Reshaping a minibinder against a Brevibacillus peroxiredoxin

The target was a thioredoxin-dependent peroxiredoxin from Brevibacillus: MLTVGTKAPLFAAESTKGRIDLQTFIGKKKIVLIFYPGDDTPVCTKQLCAIRDRYSDLEAADAVVIGINPADLTSHRAFSGKFGYDFPLIADGDHAIRKAYGVGKVLGFLFQQRIVYIIDKHGMIAYARKGNPAVTELLQVVNNIP

The starting design was an 83-residue minibinder: SEEEEVEDFKDVLLTKLSDKEIKKIFKKYKDDPKKLAKVAIKALMKKLPPSDKEDKKEAKRVIKNPSKRNIRIVRKAFKEILQ

Here is the predicted structure of the unmutated complex.
């Protein structure tokens, strides 16, 4: 897991909202990156639905949300469409993004870890947390970083 | 740390398996920690995407002979979820 104060690795990848290039947000948006184990599961649904329900508050803080796991776009589009997610889900099929962000696998060979990063407008990691932090905690962070 | 691996395994169990499946597996195998680990990892392996061939191969290898560390992590994760 990357530590706070490190430079966020740049990437470009396909998502439910088209191609995402992280560099385009630097200087403009704060970024909430959500690495999660898999689509259309109760825990991941609860996590992303909580984000959806507060997304206007995140947008008001100049933040965007990006969800990431290795599932393909068919899975991501079905999941996103089923629950009405307005933020992109990236298909990290080659695992390049999770590896760059130091996101491991459970026991080293199962599903990817659940990790949330927040990247400030300078492209620096300002927050890193394992698990499913409350959206109010994420909002407090985004409202108090450059 | 072993504690961090326990929390990660709890998360994957809760993410990938229903409460009913978790309870059923633990009830049946709680007195056989090695078999508990084998059955739990096999259940999770069946949930891996088809594209994760390397992960499935490693899971099959671990199921044959899980380490003492993996056995402890799996058992502790089940106990903490179900206590």
């Amino acid at each position: 897991m990357l530590t706070v104060g490190t430079k966020a690795p740049l990437f470009a990848a396909e998502s439910t909202k088209g191609r995402i290039d992280l560099q385009t947000f630097i200087g403009k948006k704060k970024i909430v990156l959500i690495f999660y184990p898999g689509d259309d599961t109760p825990v991941c649904t609860k996590q992303l639905c909580a984000i959806r329900d507060r997304y206007s508050d995140l947008e008001a803080a100049d933040a965007v949300v990006i969800g990431i796991n290795p599932a393909d776009l068919t899975s991501h589009r079905a999941f996103s469409g089923k629950f009405g997610y307005d933020f992109p889900l990236i298909a990290d099929g080659d695992h390049a993004i999770r590896k760059a962000y130091g996101v491991g696998k459970v026991l080293g060979f199962l599903f990817q870890q659940r990790i949330v990063y927040i990247i400030d407008k300078h492209g620096m990691i300002a927050y890193a947390r394992k698990g499913n932090p409350a959206v109010t905690e994420l909002l407090q962070v985004v409202n108090n970083i450059p | 740390s072993e504690e961090e691996e326990v929390e990660d395994f709890k998360d994957v169990l809760l993410t990938k398996l229903s409460d009913k499946e978790i309870k059923k597996i633990f009830k049946k195998y709680k007195d056989d920690p090695k078999k508990l680990a084998k059955v739990a990892i096999k259940a999770l392996m069946k949930k891996l995407p088809p594209s994760d061939k390397e992960d499935k191969k490693e899971a099959k290898r671990v199921i044959k002979n899980p380490s003492k560390r993996n056995i402890r992590i799996v058992r502790k994760a089940f106990k903490e979820i179900l206590q």

The site centred on a hydrophobic stretch of the target, V106 to F111, flanked by the positive charges of K105, R114 and K130. The target's P37 to C44 segment and H95 lay alongside. Every structure and binding outcome here was computed, and none rests on an experimental measurement. Each trial altered the parent sequence, meaning the best design up to that point.

Trial 1, D55→L, gave a poorer predicted binder. In binder helix 4, the aspartate had formed a salt bridge with target K105 and rested against F109. Leucine only grazed both, suggesting that the charge pair helped hold this helix in place.

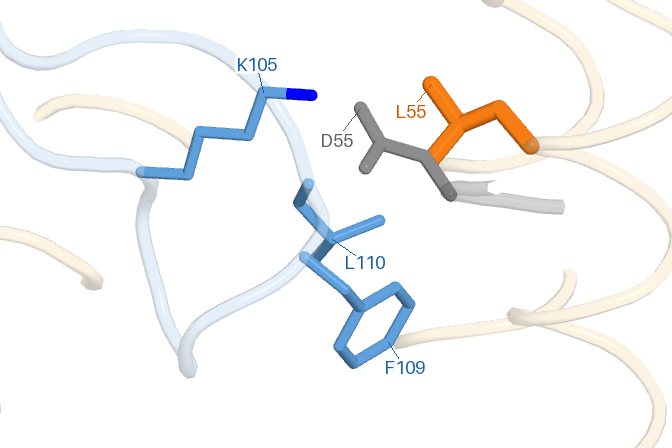
D55→L near target K105, F109 and L110, with the old side chain gray, the new one orange and target residues blue. Dashes in these pictures mark polar contacts in a single prediction; some don't hold up in repeat predictions, and the text doesn't count them.

Trial 2 paired L14→M with V62→L, and the predicted binder was poorer. Methionine lost a faint contact with target V43, while leucine reached target L107 as well as F109. The binder shifted, perhaps to accommodate the bulk at 62, though neither swap was tested alone.

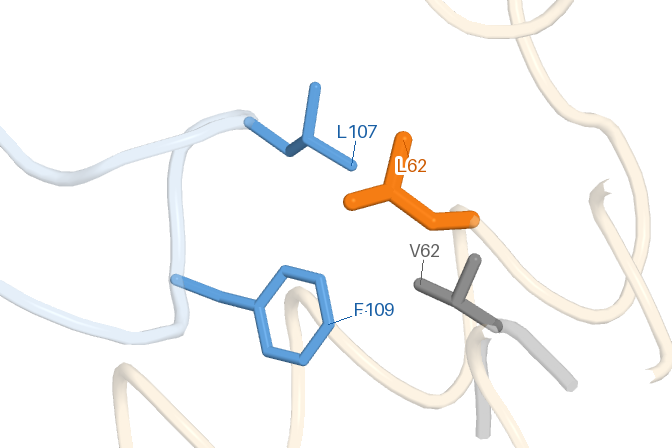
V62→L beside target L107 and F109.

In trial 3, L44→V made a poorer predicted binder. From binder helix 3, leucine had lain against target L110 and F111. Valine, also hydrophobic but apparently too short, held neither.

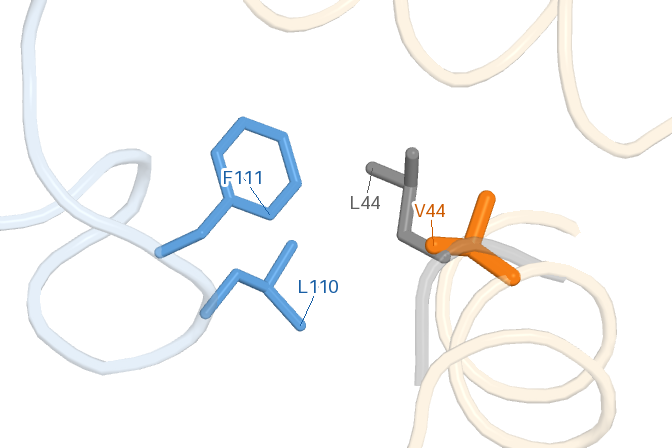
L44→V beside target L110 and F111.

Trial 4 combined T15→W, L44→W and P49→V into a poorer predicted binder. Binder W44 kept leucine's partners, and V49 lost only a brush with target F111. Binder W15 reached F111 but gave up target P37 and a hydrogen bond to R114, one plausible cost.

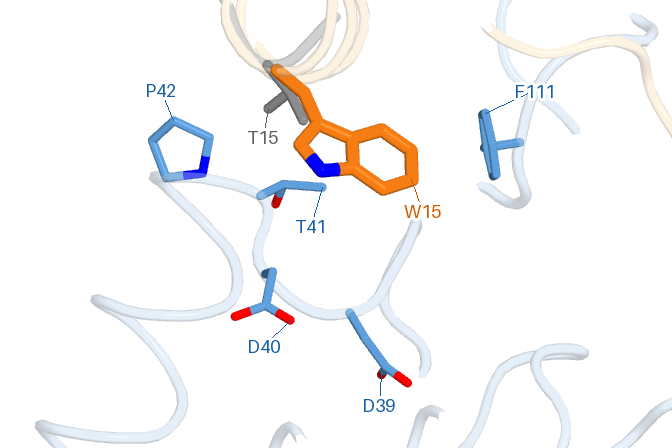
T15→W near target T41, P42 and F111, with the old binder laid onto the new pose.

Trial 5, L44→K with P49→M, also yielded a poorer predicted binder. Neither new side chain settled on the target. As with valine, position 44 let go of target L110 and F111, which offer little to a charged lysine.

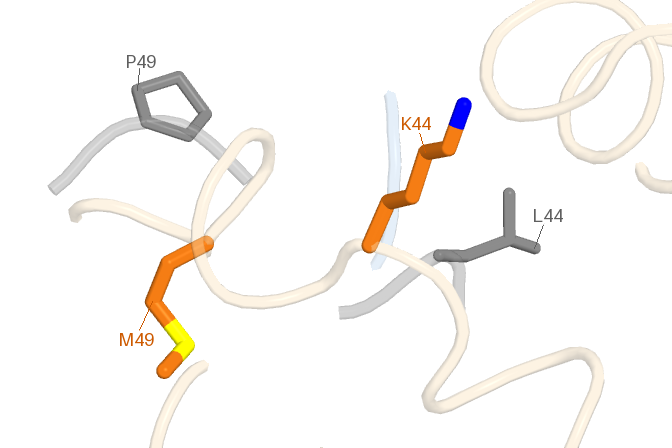
L44→K and P49→M, with the old binder laid onto the new pose and no target residue close enough to draw.

Trial 6 brought V12→T, D52→E and E58→R, and the result was a better predicted binder. Threonine kept valine's contacts with target V106 and F111, and glutamate kept the hydrogen bond to target H95. Arginine stayed against target F109 and added a hydrogen bond to the G108 backbone. That bond may have helped, but no swap was isolated. All three entered the parent sequence.

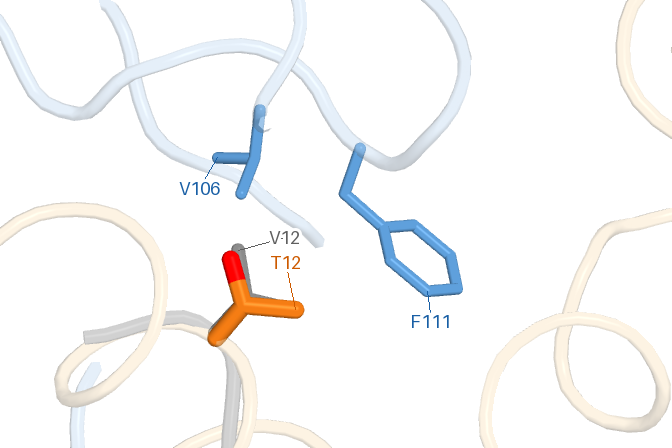
V12→T beside target V106 and F111.

Trial 7, L14→I, left a comparable predicted binder, and the parent sequence stood. Both side chains merely skimmed target V43.

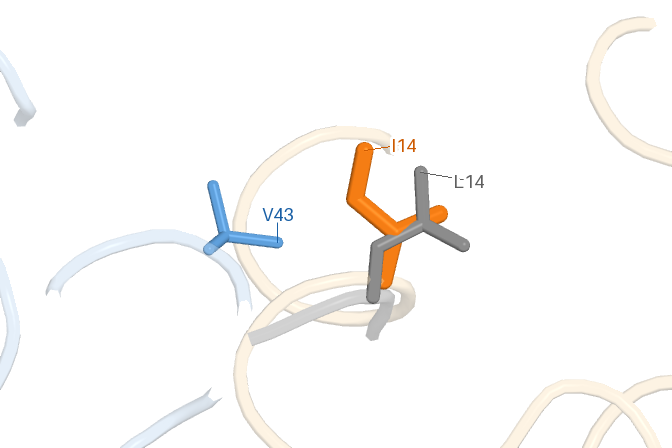
L14→I beside target V43.

With L44→A and E52→K, trial 8 produced a poorer predicted binder. Alanine lost target L110 and F111, and lysine lost the hydrogen bond to target H95. The binder also moved, and its D8 parted from target Q113 and K130, so the disturbance spread beyond the swapped positions.

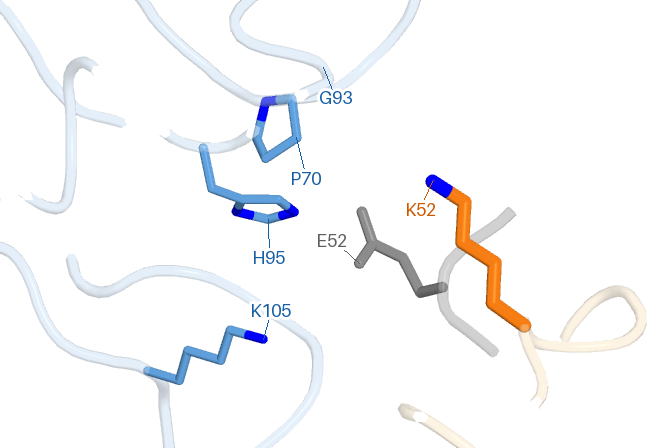
E52→K near target P70, G93, H95 and K105.

Trial 9, D11→F with I41→L, gave a much poorer predicted binder. Phenylalanine touched target V43 and R114 but could not replace aspartate's salt bridge, and binder T15 lost its hydrogen bond to the same arginine. Leucine kept target F109 but dropped L107. Stripping R114 of two polar partners probably contributed.

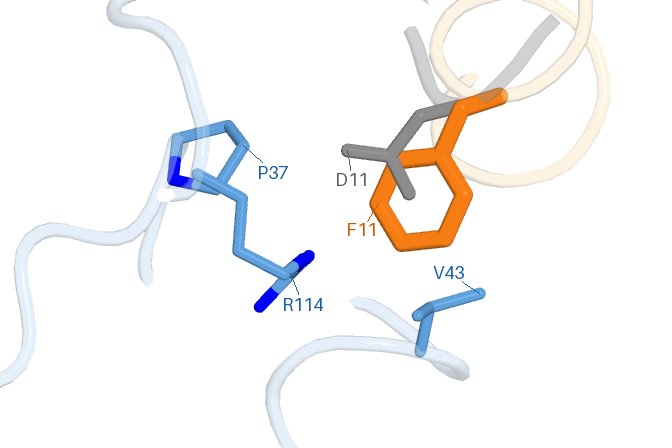
D11→F near target P37, V43 and R114.

Trial 10 made the single swap E52→W, and the predicted binder was poorer. Tryptophan lay against target P70 and H95 without glutamate's hydrogen bond to the histidine. This binder loop seemed to benefit more from that polar link than from a broad ring.

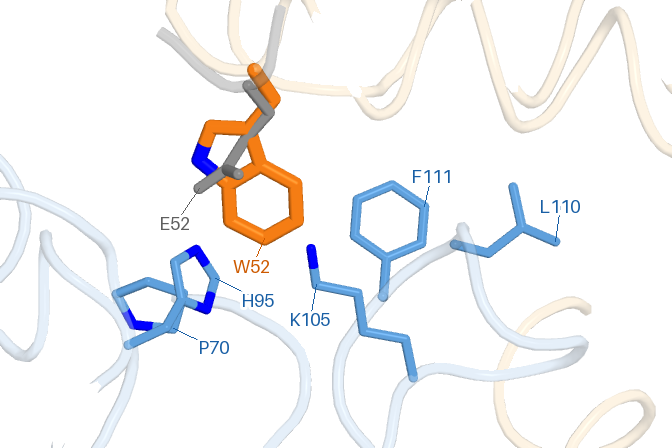
E52→W near target P70, H95, K105, L110 and F111.

In trial 11, K16→I and E52→D made a far poorer predicted binder. Isoleucine kept lysine's contact with target F111, while the shorter aspartate scarcely reached target H95. Binder F9, T12 and T15 each lost a contact too. Aspartate had bonded to H95 in the starting design, so length alone did not explain the fall.

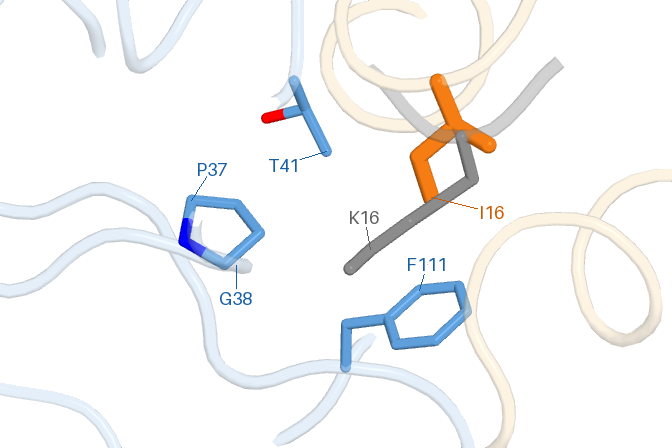
K16→I near target P37, G38, T41 and F111.

Trial 12 joined K16→R, N70→L and I73→M, giving a poorer predicted binder. Arginine added a hydrogen bond to the backbone of target P37. In binder helix 5, leucine stayed on target L107 while methionine nearly left it, and elsewhere binder T12 lost target V106. Those losses may have outweighed the new bond.

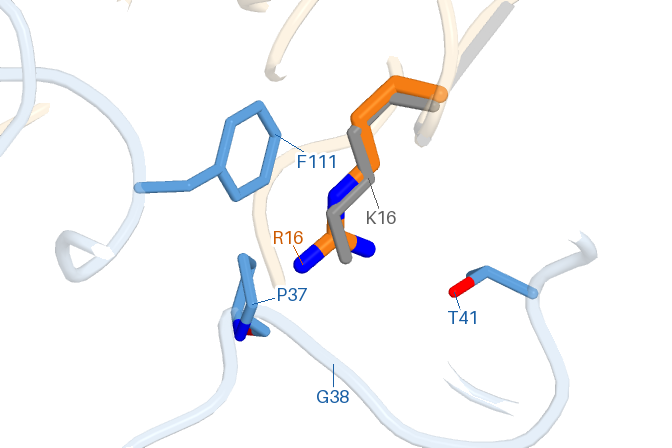
K16→R near target P37, G38, T41 and F111.

Trial 13 carried D8→Q, F9→M and L48→F, and was a much poorer predicted binder. Glutamine bonded to the backbone of target R114 but gave up the salt bridge to K130 and the hydrogen bond to Q113. Binder positions 9 and 48 both lost target L110. Either the polar or the hydrophobic losses could have mattered.

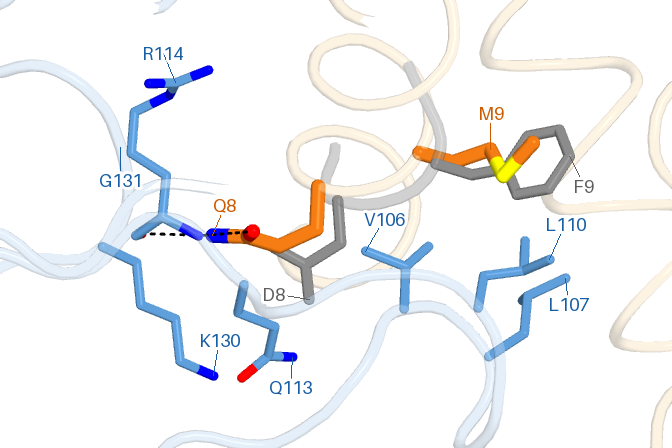
D8→Q and F9→M near target V106, L107, L110, Q113, R114 and K130.

After E4→D in trial 14, the predicted binder was about as good as the parent sequence, which was retained. Either acid only brushed target K130.

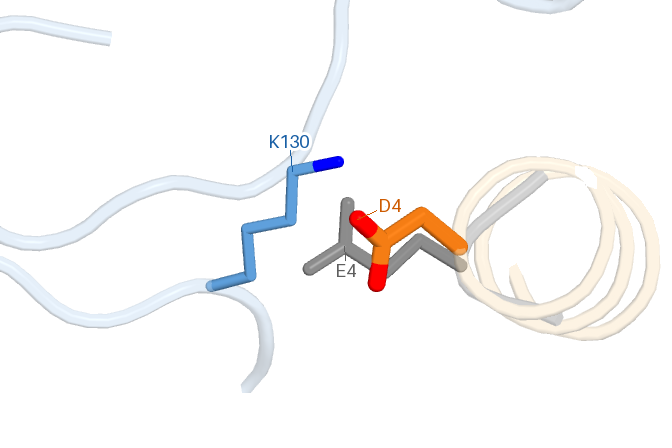
E4→D beside target K130.

Trial 15, K56→R with V62→A, delivered a better predicted binder. Position 56 had no lasting target contact before or after, and alanine sat against target F109 as valine had. The contacts did not explain the gain. Both swaps were carried forward.

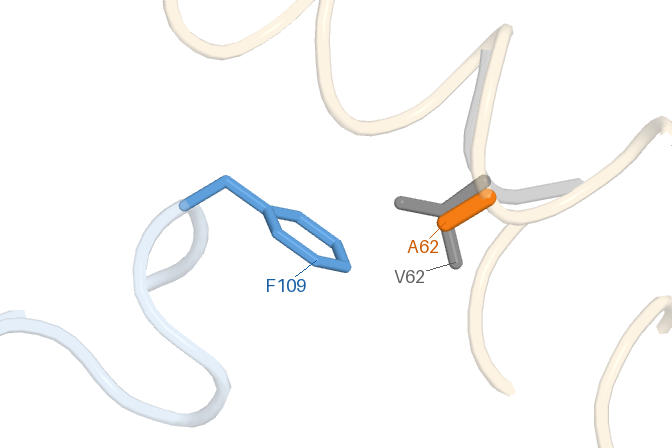
V62→A beside target F109.

In trial 16, K16→F gave a better predicted binder. From binder helix 1, lysine had touched only target F111. Phenylalanine kept that contact and spread across target P37, G38 and T41, so its flat ring probably filled this patch more fully. The swap joined the parent sequence.

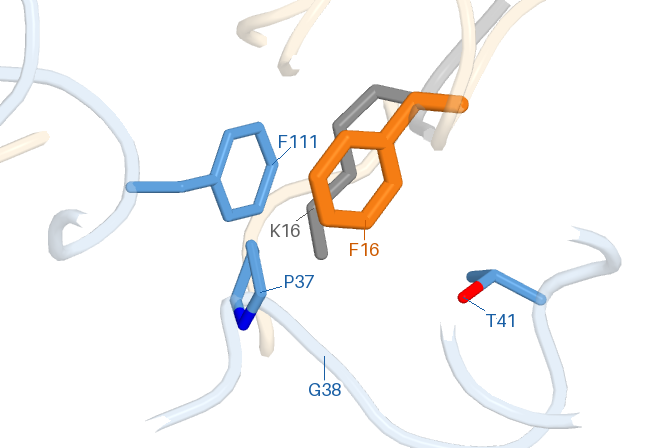
K16→F near target P37, G38, T41 and F111.

Trial 17 coupled F16→K with E52→M, and a far poorer predicted binder resulted. Lysine retreated to target F111 alone, while methionine lost target P70 and the hydrogen bond to H95. The earlier single swaps at these positions suggested that both losses counted.

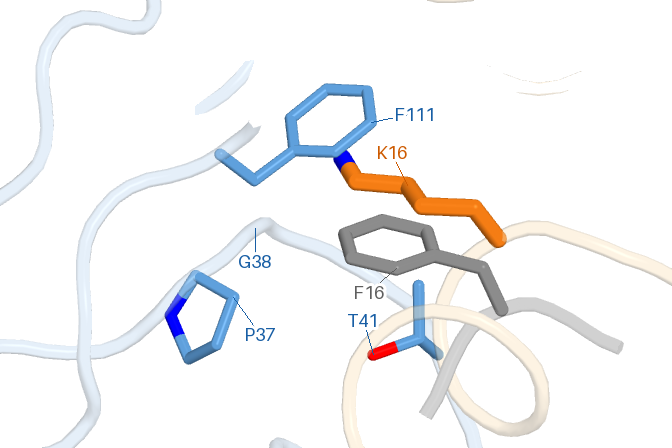
F16→K near target P37, G38, T41 and F111.

Trial 18, with T15→F, E52→A and A62→G, made a much poorer predicted binder. Phenylalanine gained target P42 but lost the hydrogen bond to R114, whose salt bridge with binder D11 also broke. Alanine left target P70 and H95, and glycine hardly met F109. With so much loosened at once, no single swap could be blamed.

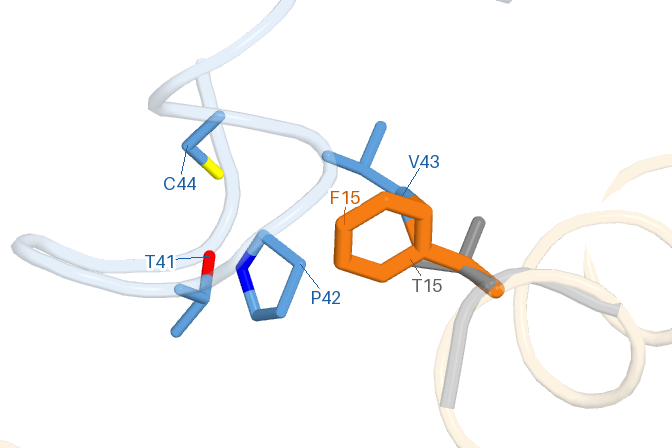
T15→F near target T41, P42, V43 and C44, with the old binder laid onto the new pose.

The best design overall came from trial 16: SEEEEVEDFKDTLLTFLSDKEIKKIFKKYKDDPKKLAKVAIKALMKKLPPSEKEDRKRAKRAIKNPSKRNIRIVRKAFKEILQ

It carried V12→T, K16→F, D52→E, K56→R, E58→R and V62→A, and was a far better predicted binder than the start, with a confidently modelled interface.

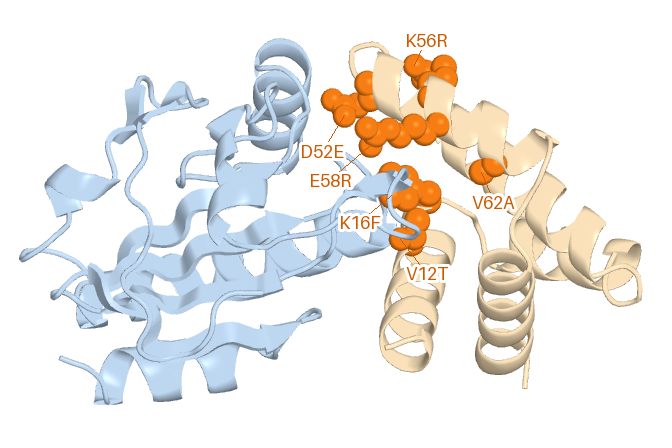
The final complex, with the target pale blue, the binder pale orange and side chains changed from the start as orange spheres.

The predictions favored a binder that wrapped the target's V106 to F111 stretch in hydrophobic side chains, supplied by binder F9, I41, L44, L48, A59, A62 and I73. They also favored phenylalanine at binder position 16, bridging target F111 and the P37 loop. Around this core they preferred acids at binder positions 8, 11 and 55, facing target K130, R114 and K105 respectively, and hydrogen bonds from binder T15 to target R114 and from binder E52 to target H95.

The evidence was clearest at binder positions 16, 44, 52 and 55, where swaps were made singly. Elsewhere it came from grouped swaps or contacts alone. The changes to avoid, by these predictions, were shortening the leucine at 44 and trading a salt bridge or hydrogen bond for hydrophobic bulk. Added bulk paid off where it covered more of the target without displacing a polar partner.